# Antibody mutations against a halobacterial winged helix protein

A phenylalanine followed directly by a tyrosine gives this site its character. The pair begins a loop in the target, a winged helix-turn-helix domain-containing protein from Halobacteria, and the binder is an antibody Fv. All structures and binding effects described here are inferred by computation, not observed in experiments.

Target sequence: MCTGAHRSPTADQPPSIDGSPPSVKLVYKTLEYEGPLTQKQLVEQTNLARPTVSNALSELERDGLVSERFYVQDARQRLYVLETDG

Starting antibody: VH: EVQLVESGGGLVKPGGSLRLSCAASGFTFSDNIMHWVRQTPEKRLEWVATINSAGDKTYFPDSVKGRFTISRDNAKNSLYLQMNSLRAEDTAVYYCARFITIDDGGRLINKNVWGQGTTVTVSS VL: DIVMTQTPLSLSVTPGQPASISCKSSQRLLNDKGNYALNWYLQKPGQSPQLLIYYASNRASGVPDRFSGSGSGTDFTLKISRVEAEDVGVYYCMQTLMGVLTFGGGTKVEIK

Backbone model:
């Protein structure tokens, strides 16, 4: 019955992160599960070093997978959010 | 008493311009992020613009970006919305608003306030 | 953007009966202090919107205790335990976590 790893064929998949470093995948998945987060929250939740989170976010932004938005309660802060217009 | 009072609405032809004003009182205006929100004739609420407390960062939805600008004069406790290249779909009641809740040592203090609104009608 | 889906579009309620309005967000609204950044507003006929509930469950000053808010994750509910004539108007939810600021489509509440 089970054949080990399965790959589902799909016609509408989000942009792939399969070739990305583990840190980028972790940041992406953390945003997917938790919703919008600040960089400070991402550091806290992933236990990655701050420069590692910053580099991961830069890569995800460059690829159009993540956007930066203002935080309503304190506009000096930014929230990172997955793009849902894909 | 905290108060926001909008003015400057009216009837304007498509392609025209209007400048809305919002006079603030009863709070330290210069410390607050301020917003414009409009209500369409269909009663939908749509965010239109945000400006930070210092006035140097502004944010807009794509529907008005490039046509509207938001500004403030902290010495006069005043917020402004300059609307250019107006279209029929800009017809709405325009509100200025503050949407802040302070967490003071675990106690929440609501500082949410809406103005009375000013009506903009864009029609031939 | 965070999409806010509000249901139903309208409610016709017999006075004294309960009413319930649903608001669903496309992403979690949890802020960095552990609060859900979701507000409820009532716009009575001829008036500007007025705050009923802030941060999902906190009643604003002067709001009767027949109004209550609840929710977690992405699902939020406004309840009116016994609808009164002065509760007529349009109810809106709004997420206040991030710009772009987004509102539910509104729920018109009427007395039948």
């Amino acid at each position: 019955m089970c054949t080990g790893a399965h790959r589902s064929p799909t016609a509408d998949q989000p942009p792939s992160i399969d070739g990305s470093p583990p840190s980028v995948k972790l940041v992406y998945k953390t945003l997917e599960y938790e919703g919008p987060l600040t960089q400070k929250q991402l550091v806290e939740q992933t236990n990655l070093a701050r420069p590692t989170v910053s580099n991961a976010l830069s890569e995800l932004e460059r690829d159009g997978l993540v956007s930066e938005r203002f935080y309503v309660q304190d506009a000096r802060q930014r929230l990172y959010v997955l793009e849902t217009d894909g | 008493e905290v108060q926001l009072v909008e003015s400057g609405g009216g009837l304007v032809k498509p392609g025209g311009s209007l400048r809305l004003s919002c006079a603030a009182s009863g709070f330290t205006f210069s410390d607050n992020i301020m917003h414009w929100v409009r209500q369409t004739p269909e009663k939908r609420l749509e965010w239109v613009a945000t400006i930070n407390s210092a006035g140097d960062k502004t944010y807009f939805p794509d529907s008005v970006k490039g046509r509207f600008t938001i500004s403030r004069d902290n010495a006069k406790n005043s917020l402004y919305l300059q609307m250019n290249s107006l279209r029929a779909e800009d017809t709405a009641v325009y509100y200025c608003a503050r949407f802040i809740t302070i967490d003071d040592g675990g106690r929440l203090i609501n500082k949410n306030v809406w103005g009375q609104g000013t009506t903009v009608t864009v029609s031939s | 953007d965070i999409v806010m889906t509000q249901t139903p579009l309208s409610l016709s309620v017999t006075p004294g009966q309960p009413a319930s309005i649903s608001c669903k967000s496309s992403q979690r609204l949890l802020n960095d202090k552990g609060n859900y950044a979701l507000n409820w507003y009532l716009q009575k006929p001829g008036q500007s919107p007025q705050l009923l509930i802030y941060y999902a469950s906190n009643r604003a000053s002067g709001v009767p205790d027949r109004f209550s808010g609840s929710g977690s994750g992405t699902d939020f509910t406004l309840k009116i335990s016994r609808v009164e004539a002065e509760d007529v108007g349009v109810y809106y939810c709004m997420q206040t976590l991030m710009g772009v600021l987004t509102f539910g489509g509104g729920t018109k509440v009427e007395i039948k």

Residues are numbered sequentially along each chain, not by an antibody scheme. Each round is compared with the parent sequence, the best design up to that point.

## Light-chain leucine 97 to isoleucine

What happens when light-chain Leu97, in CDR-L3, becomes its isomer isoleucine? Predicted affinity decreases sharply. Leucine rests against target Pro36, Tyr71 and Leu79, and its backbone hydrogen-bonds to that of target Val72. The variant cannot be placed reliably on the target. Branching next to the backbone may spoil a close fit, and leucine stays.

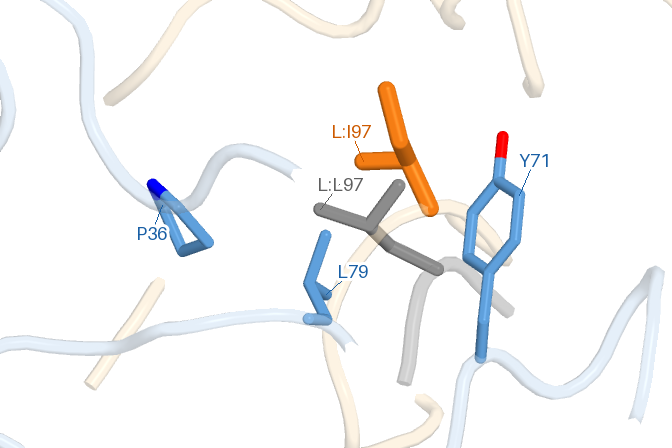
Light-chain leucine 97 to isoleucine, with the old side chain in gray, the new one in orange, and target Pro36, Tyr71 and Leu79 in blue. In every panel, a dashed line is a polar contact in that particular model; the description keeps to bonds found in a majority of the models.

## Light-chain threonine 96 to aspartate

How does aspartate fare in place of the neighboring light-chain Thr96? It is superior by the score and enters the parent sequence. Both residues only graze target Val72 and Gln73, so the contacts do not explain the gain.

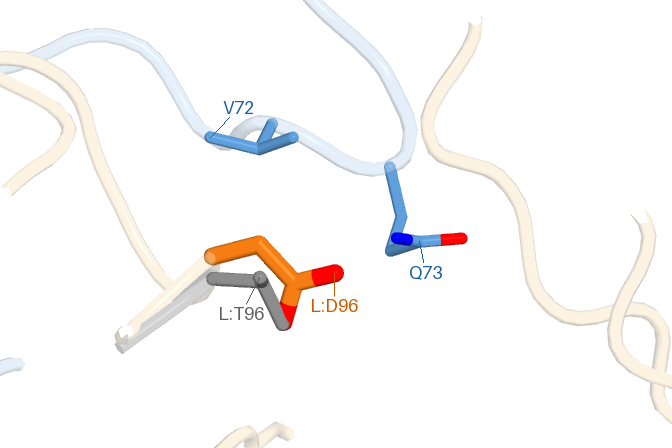
Light-chain threonine 96 to aspartate, beside target Val72 and Gln73.

## Light-chain aspartate 96 to asparagine

What if light-chain Asp96 becomes asparagine, similar in shape but neutral? Predicted affinity decreases, so aspartate remains. Asparagine still brushes target Val72 but no longer Gln73. Elsewhere, light-chain Asp32 and Tyr55 gain hydrogen bonds to target Tyr71 and Gln73 respectively, which leaves the decline without a clear structural cause.

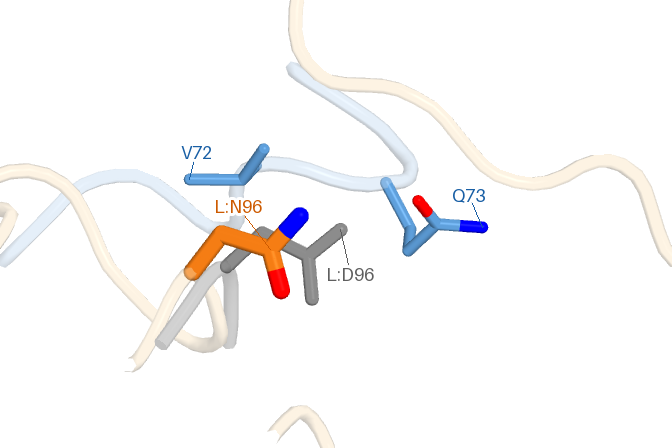
Light-chain aspartate 96 to asparagine, with target Val72 and Gln73.

## Heavy-chain threonine 50 to alanine

What follows from trimming heavy-chain Thr50, in CDR-H2, to alanine? The variant is far inferior by the score and is dropped. Threonine lies against target Phe70, whereas the alanine version yields no trustworthy binding geometry. Removing the methyl and hydroxyl groups probably deprives the aromatic ring of support.

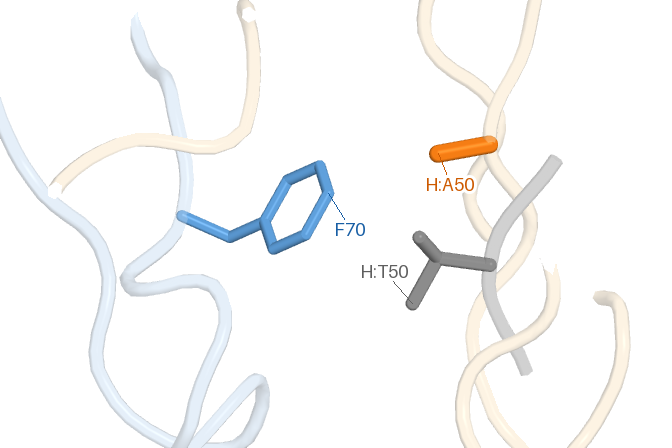
Heavy-chain threonine 50 to alanine, next to target Phe70.

## Light-chain arginine 28 to leucine

How does leucine compare with light-chain Arg28, in CDR-L1? Predicted affinity decreases greatly, and arginine is kept. It leans on target Glu34 in the parent sequence and also forms a salt bridge with it in the starting design. With leucine, the antibody's placement is uncertain. A short, nonpolar side chain is plausibly a poor partner for this acidic spot.

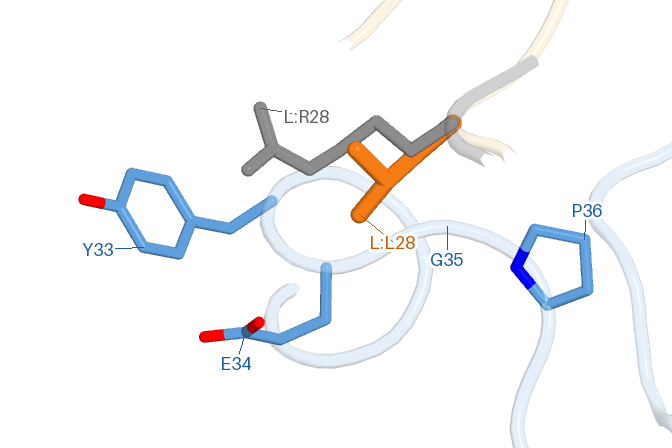
Light-chain arginine 28 to leucine, with the variant overlaid on the earlier design's pose near target Tyr33, Glu34, Gly35 and Pro36.

## Light-chain glycine 99 to valine

What is the effect of replacing light-chain Gly99, in CDR-L3, with valine? Predicted affinity increases, and the mutation is carried forward. The backbone hydrogen bond to target Phe70 persists, and the new side chain adds nonpolar contact with that residue, a likely source of the gain.

The surroundings shift too. Heavy-chain Ile33 moves from target Ala75 to Phe70, and light-chain Asn31 and Asp32 gain hydrogen bonds to target Gln73 and Tyr71 respectively. Heavy-chain Thr101 loses its backbone bond to target Gln73.

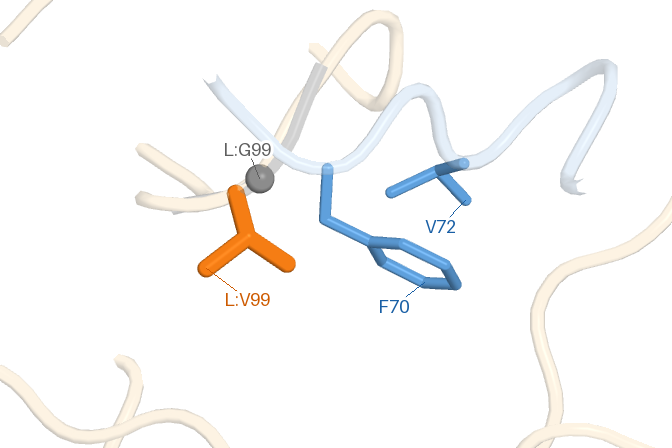
Light-chain glycine 99 to valine, with target Phe70 and Val72.

## Light-chain aspartate 32 to serine

Where does serine rank against light-chain Asp32, in CDR-L1? It is inferior by the score and is not adopted. Both residues touch and hydrogen-bond to target Tyr71, but aspartate also contacts target Gln41 and bonds to Gln77. Serine removes a negative charge close to target Asp74, yet the lost reach seems to outweigh that relief.

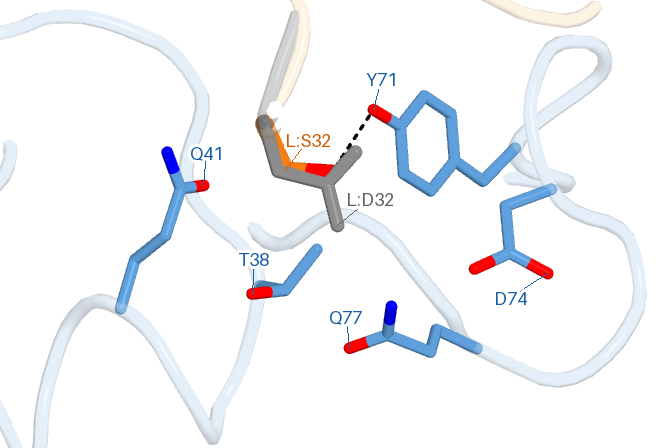
Light-chain aspartate 32 to serine, among target Gln41, Tyr71, Asp74 and Gln77.

## Light-chain asparagine 31 to serine, aspartate 32 to glutamine and leucine 101 to asparagine

What happens when the light chain takes Ser31, Gln32 and Asn101 together? Predicted affinity decreases steeply, and none is retained. Light-chain Ser31 loses the hydrogen bond to target Gln73 and most of the contact with Tyr71. Light-chain Gln32 reaches target Thr38 and still bonds to Gln77, but gives up Gln41 and one bond to Tyr71. Light-chain position 101 only skims target Val72 either way.

Light-chain Asp96 also loses the hydrogen bonds it has by now formed with target Gln73. A weakened polar network is a reasonable explanation, though no single mutation can be blamed.

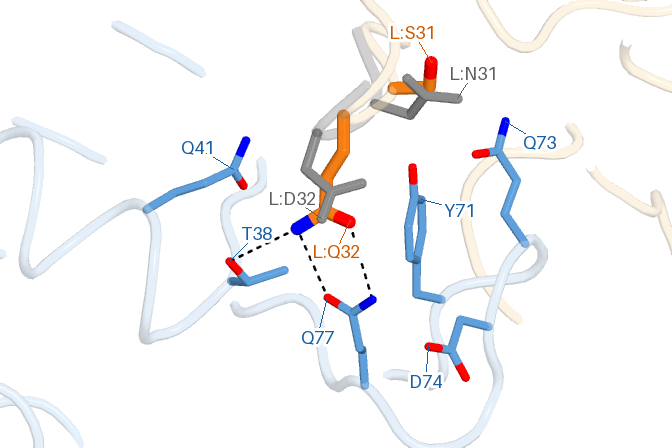
Light-chain aspartate 32 to glutamine and asparagine 31 to serine, with target Thr38, Tyr71, Gln73 and Gln77.

## Light-chain glutamine 27 to phenylalanine

What does phenylalanine do in place of light-chain Gln27, in CDR-L1? The result is far inferior by the score, so glutamine stays. Both side chains sit against target Pro36. Aromatic rings often pair well with proline, and the contacts do not account for this large loss.

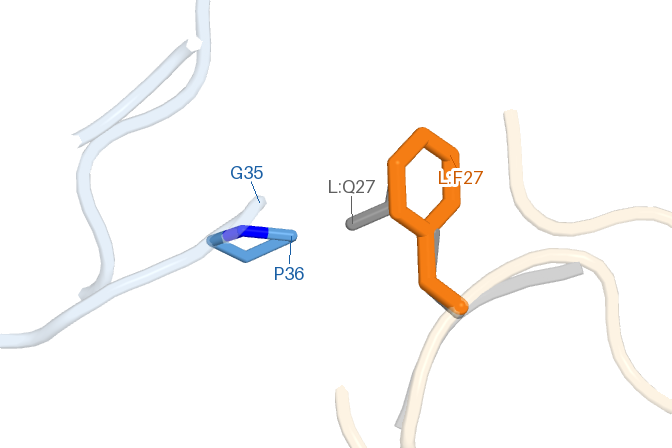
Light-chain glutamine 27 to phenylalanine, with the old binder overlaid on the new pose near target Gly35 and Pro36.

## Light-chain leucine 97 to glutamine

How does the design respond to polar glutamine in place of light-chain Leu97? Predicted affinity decreases, and leucine remains. Glutamine keeps the backbone bond to target Val72 and the contacts with Tyr71 and Leu79, but loses Pro36. Light-chain Asn31, Asp96 and Met98 also shed contacts. Together with the isoleucine result, this suggests that the patch prefers both the shape and the nonpolar character of leucine.

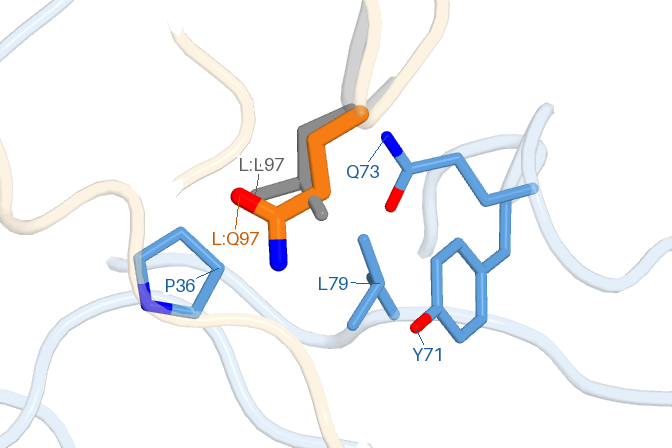
Light-chain leucine 97 to glutamine, with target Pro36, Tyr71, Gln73 and Leu79.

## Heavy-chain asparagine 32 to histidine and leucine 108 to threonine, with light-chain valine 100 to proline

What comes of combining heavy-chain His32 and Thr108 with light-chain Pro100? The combination is superior by the score and becomes the parent sequence. The heavy-chain positions, in CDR-H1 and CDR-H3, make no lasting contact with the target before or after, and light-chain position 100 remains at the fringe of target Arg69. Proline might stiffen CDR-L3, but the contacts offer no explanation and the credit cannot be divided.

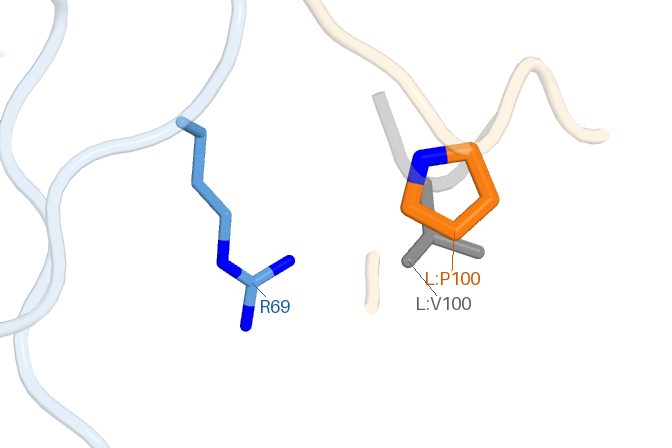
Light-chain valine 100 to proline, near target Arg69.

## Light-chain valine 99 to tryptophan

What if light-chain Val99 grows into tryptophan? Predicted affinity decreases sharply, so valine is kept. Tryptophan preserves the backbone bond and packing with target Phe70 and adds Val72, while light-chain Met98 gains target Pro36. However, heavy-chain Ile33 comes away from target Phe70, and light-chain Asn31 no longer packs against target Gln73. With valine ahead of both glycine and tryptophan, the space seems suited to a modest side chain.

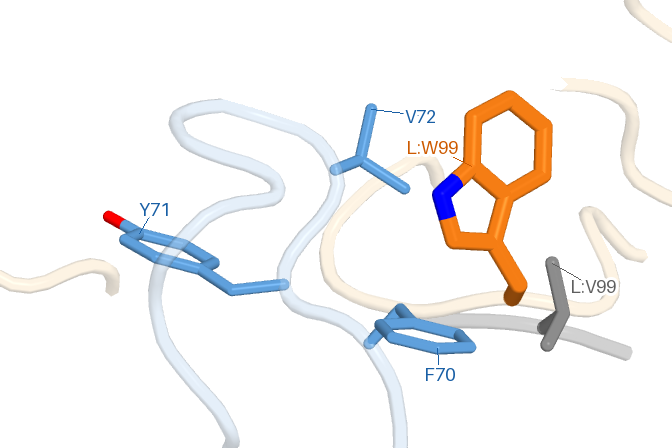
Light-chain valine 99 to tryptophan, beside target Phe70, Tyr71 and Val72.

## Light-chain arginine 28 to valine and tyrosine 55 to threonine

How do light-chain Val28 and Thr55 perform as a pair? They are inferior by the score and are set aside. In the parent sequence, light-chain Arg28 holds target Glu34 through packing, a salt bridge and a hydrogen bond to its backbone. Valine only meets target Gly35. In CDR-L2, light-chain Tyr55 hydrogen-bonds to target Gln73, whereas threonine makes no consistent contact. Either loss could contribute.

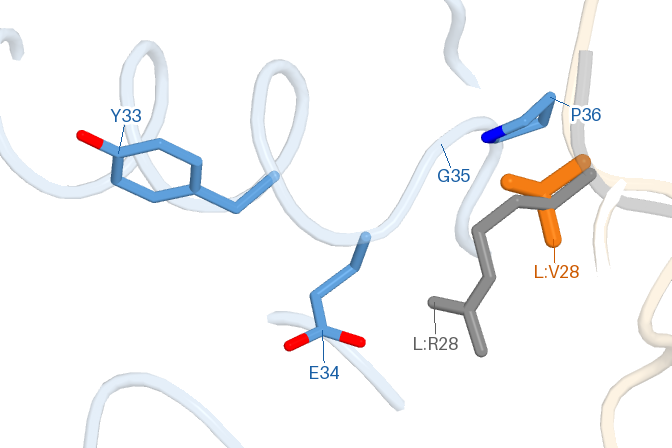
Light-chain arginine 28 to valine, with target Tyr33, Glu34, Gly35 and Pro36.

## Heavy-chain lysine 57 to glutamate and light-chain aspartate 96 to threonine

What results from placing glutamate at heavy-chain position 57, in CDR-H2, and threonine at light-chain position 96? Predicted affinity increases, and both are carried forward. The lysine has no stable partner on the target, while glutamate forms a salt bridge with target Arg78. Light-chain Thr96 bonds to target Gln73 just as aspartate does.

Heavy-chain Ile100 and Ile102 also gain backbone bonds to target Gln73, although light-chain Asn31 leaves target Tyr71. The new charge pair is a plausible cause, but neither mutation is tested alone on this parent sequence.

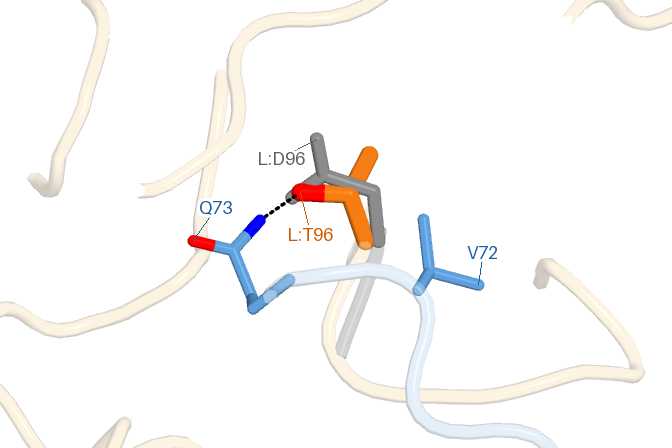
Light-chain aspartate 96 to threonine, with target Val72 and Gln73.

## Heavy-chain glutamate 57 to lysine, with light-chain alanine 37 to asparagine and threonine 96 to asparagine

Where does a variant with heavy-chain Lys57 and light-chain Asn37 and Asn96 stand? It is far inferior by the score, and the parent sequence is unchanged. Lysine replaces the salt bridge with a positive charge next to target Arg78. Light-chain Asn37, in CDR-L1, adds a hydrogen bond to target Gln73, and light-chain Asn96 keeps the existing ones. Meanwhile, light-chain Asn31 loses target Gln73 and light-chain Leu101 loses its packing against target Val72. Charge repulsion and crowding may both play a part.

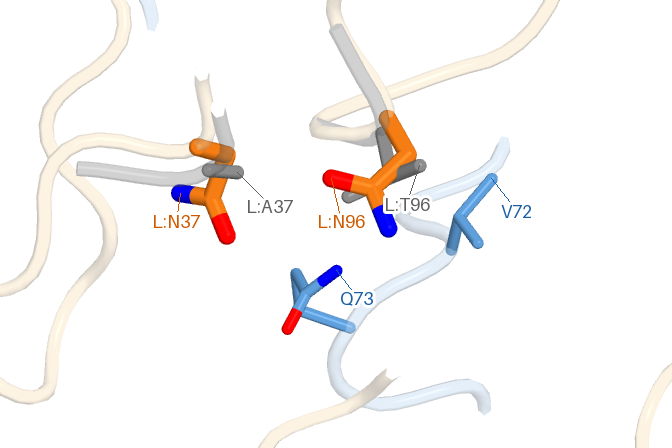
Light-chain threonine 96 to asparagine and alanine 37 to asparagine, near target Val72 and Gln73.

## Light-chain asparagine 31 to leucine

What happens when light-chain Asn31 becomes leucine, similar in size but nonpolar? Predicted affinity decreases, and asparagine stays. Leucine lies against target Tyr71 and Gln73 and makes a backbone bond to Gln41, but its side chain cannot hydrogen-bond to Gln73. Heavy-chain Ile102 gains a bond to that residue, yet light-chain Asp1 loses its salt bridge with target Arg69, and light-chain Asp32 loses target Gln41 and a bond to Tyr71. The new contacts apparently do not make up the difference.

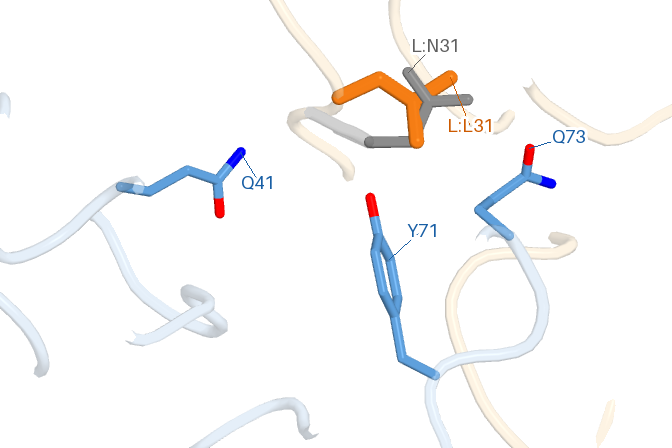
Light-chain asparagine 31 to leucine, among target Gln41, Tyr71 and Gln73.

## The resulting antibody

The best design comes from the round that pairs heavy-chain Glu57 with light-chain Thr96, and it is far superior to the start by the score. It differs from the start at heavy-chain His32, Glu57 and Thr108 and light-chain Val99 and Pro100. Its interface is predicted with confidence.

Final sequence: VH: EVQLVESGGGLVKPGGSLRLSCAASGFTFSDHIMHWVRQTPEKRLEWVATINSAGDETYFPDSVKGRFTISRDNAKNSLYLQMNSLRAEDTAVYYCARFITIDDGGRTINKNVWGQGTTVTVSS VL: DIVMTQTPLSLSVTPGQPASISCKSSQRLLNDKGNYALNWYLQKPGQSPQLLIYYASNRASGVPDRFSGSGSGTDFTLKISRVEAEDVGVYYCMQTLMVPLTFGGGTKVEIK

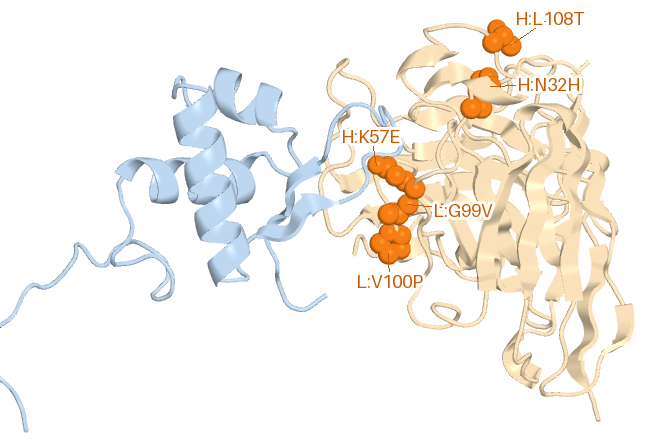
The whole final complex, with the target in pale blue, the antibody in pale orange, and side chains that differ from the start as orange spheres.

## What this target wants from a binder

The predictions favor snug packing around target Phe70, supplied by heavy-chain Ile33, Thr50 and Tyr59 and a modest nonpolar side chain, valine, at light-chain position 99. They favor light-chain Leu97 against target Pro36, Tyr71 and Leu79, with the CDR-L3 backbone bonded to target Phe70 and Val72.

Beside this core, the models prefer polar partners. Light-chain Asn31, Tyr55 and Thr96 join the CDR-H3 backbone in bonding to target Gln73, and light-chain Asp32 bonds to target Tyr71 and Gln77. Opposite charges complete the interface: light-chain Arg28 meets target Glu34, and heavy-chain Glu57 meets target Arg78. Heavy-chain Asp103 and light-chain Asp1 pair with target Arg76 and Arg69 respectively, though no round tests them.

In the light chain, the predictions argue against isoleucine or glutamine at 97, large aromatics at 27 or 99, nonpolar residues at 28 or 31, and serine at 32. In the heavy chain, they disfavor alanine at 50 and probably a positive charge at 57.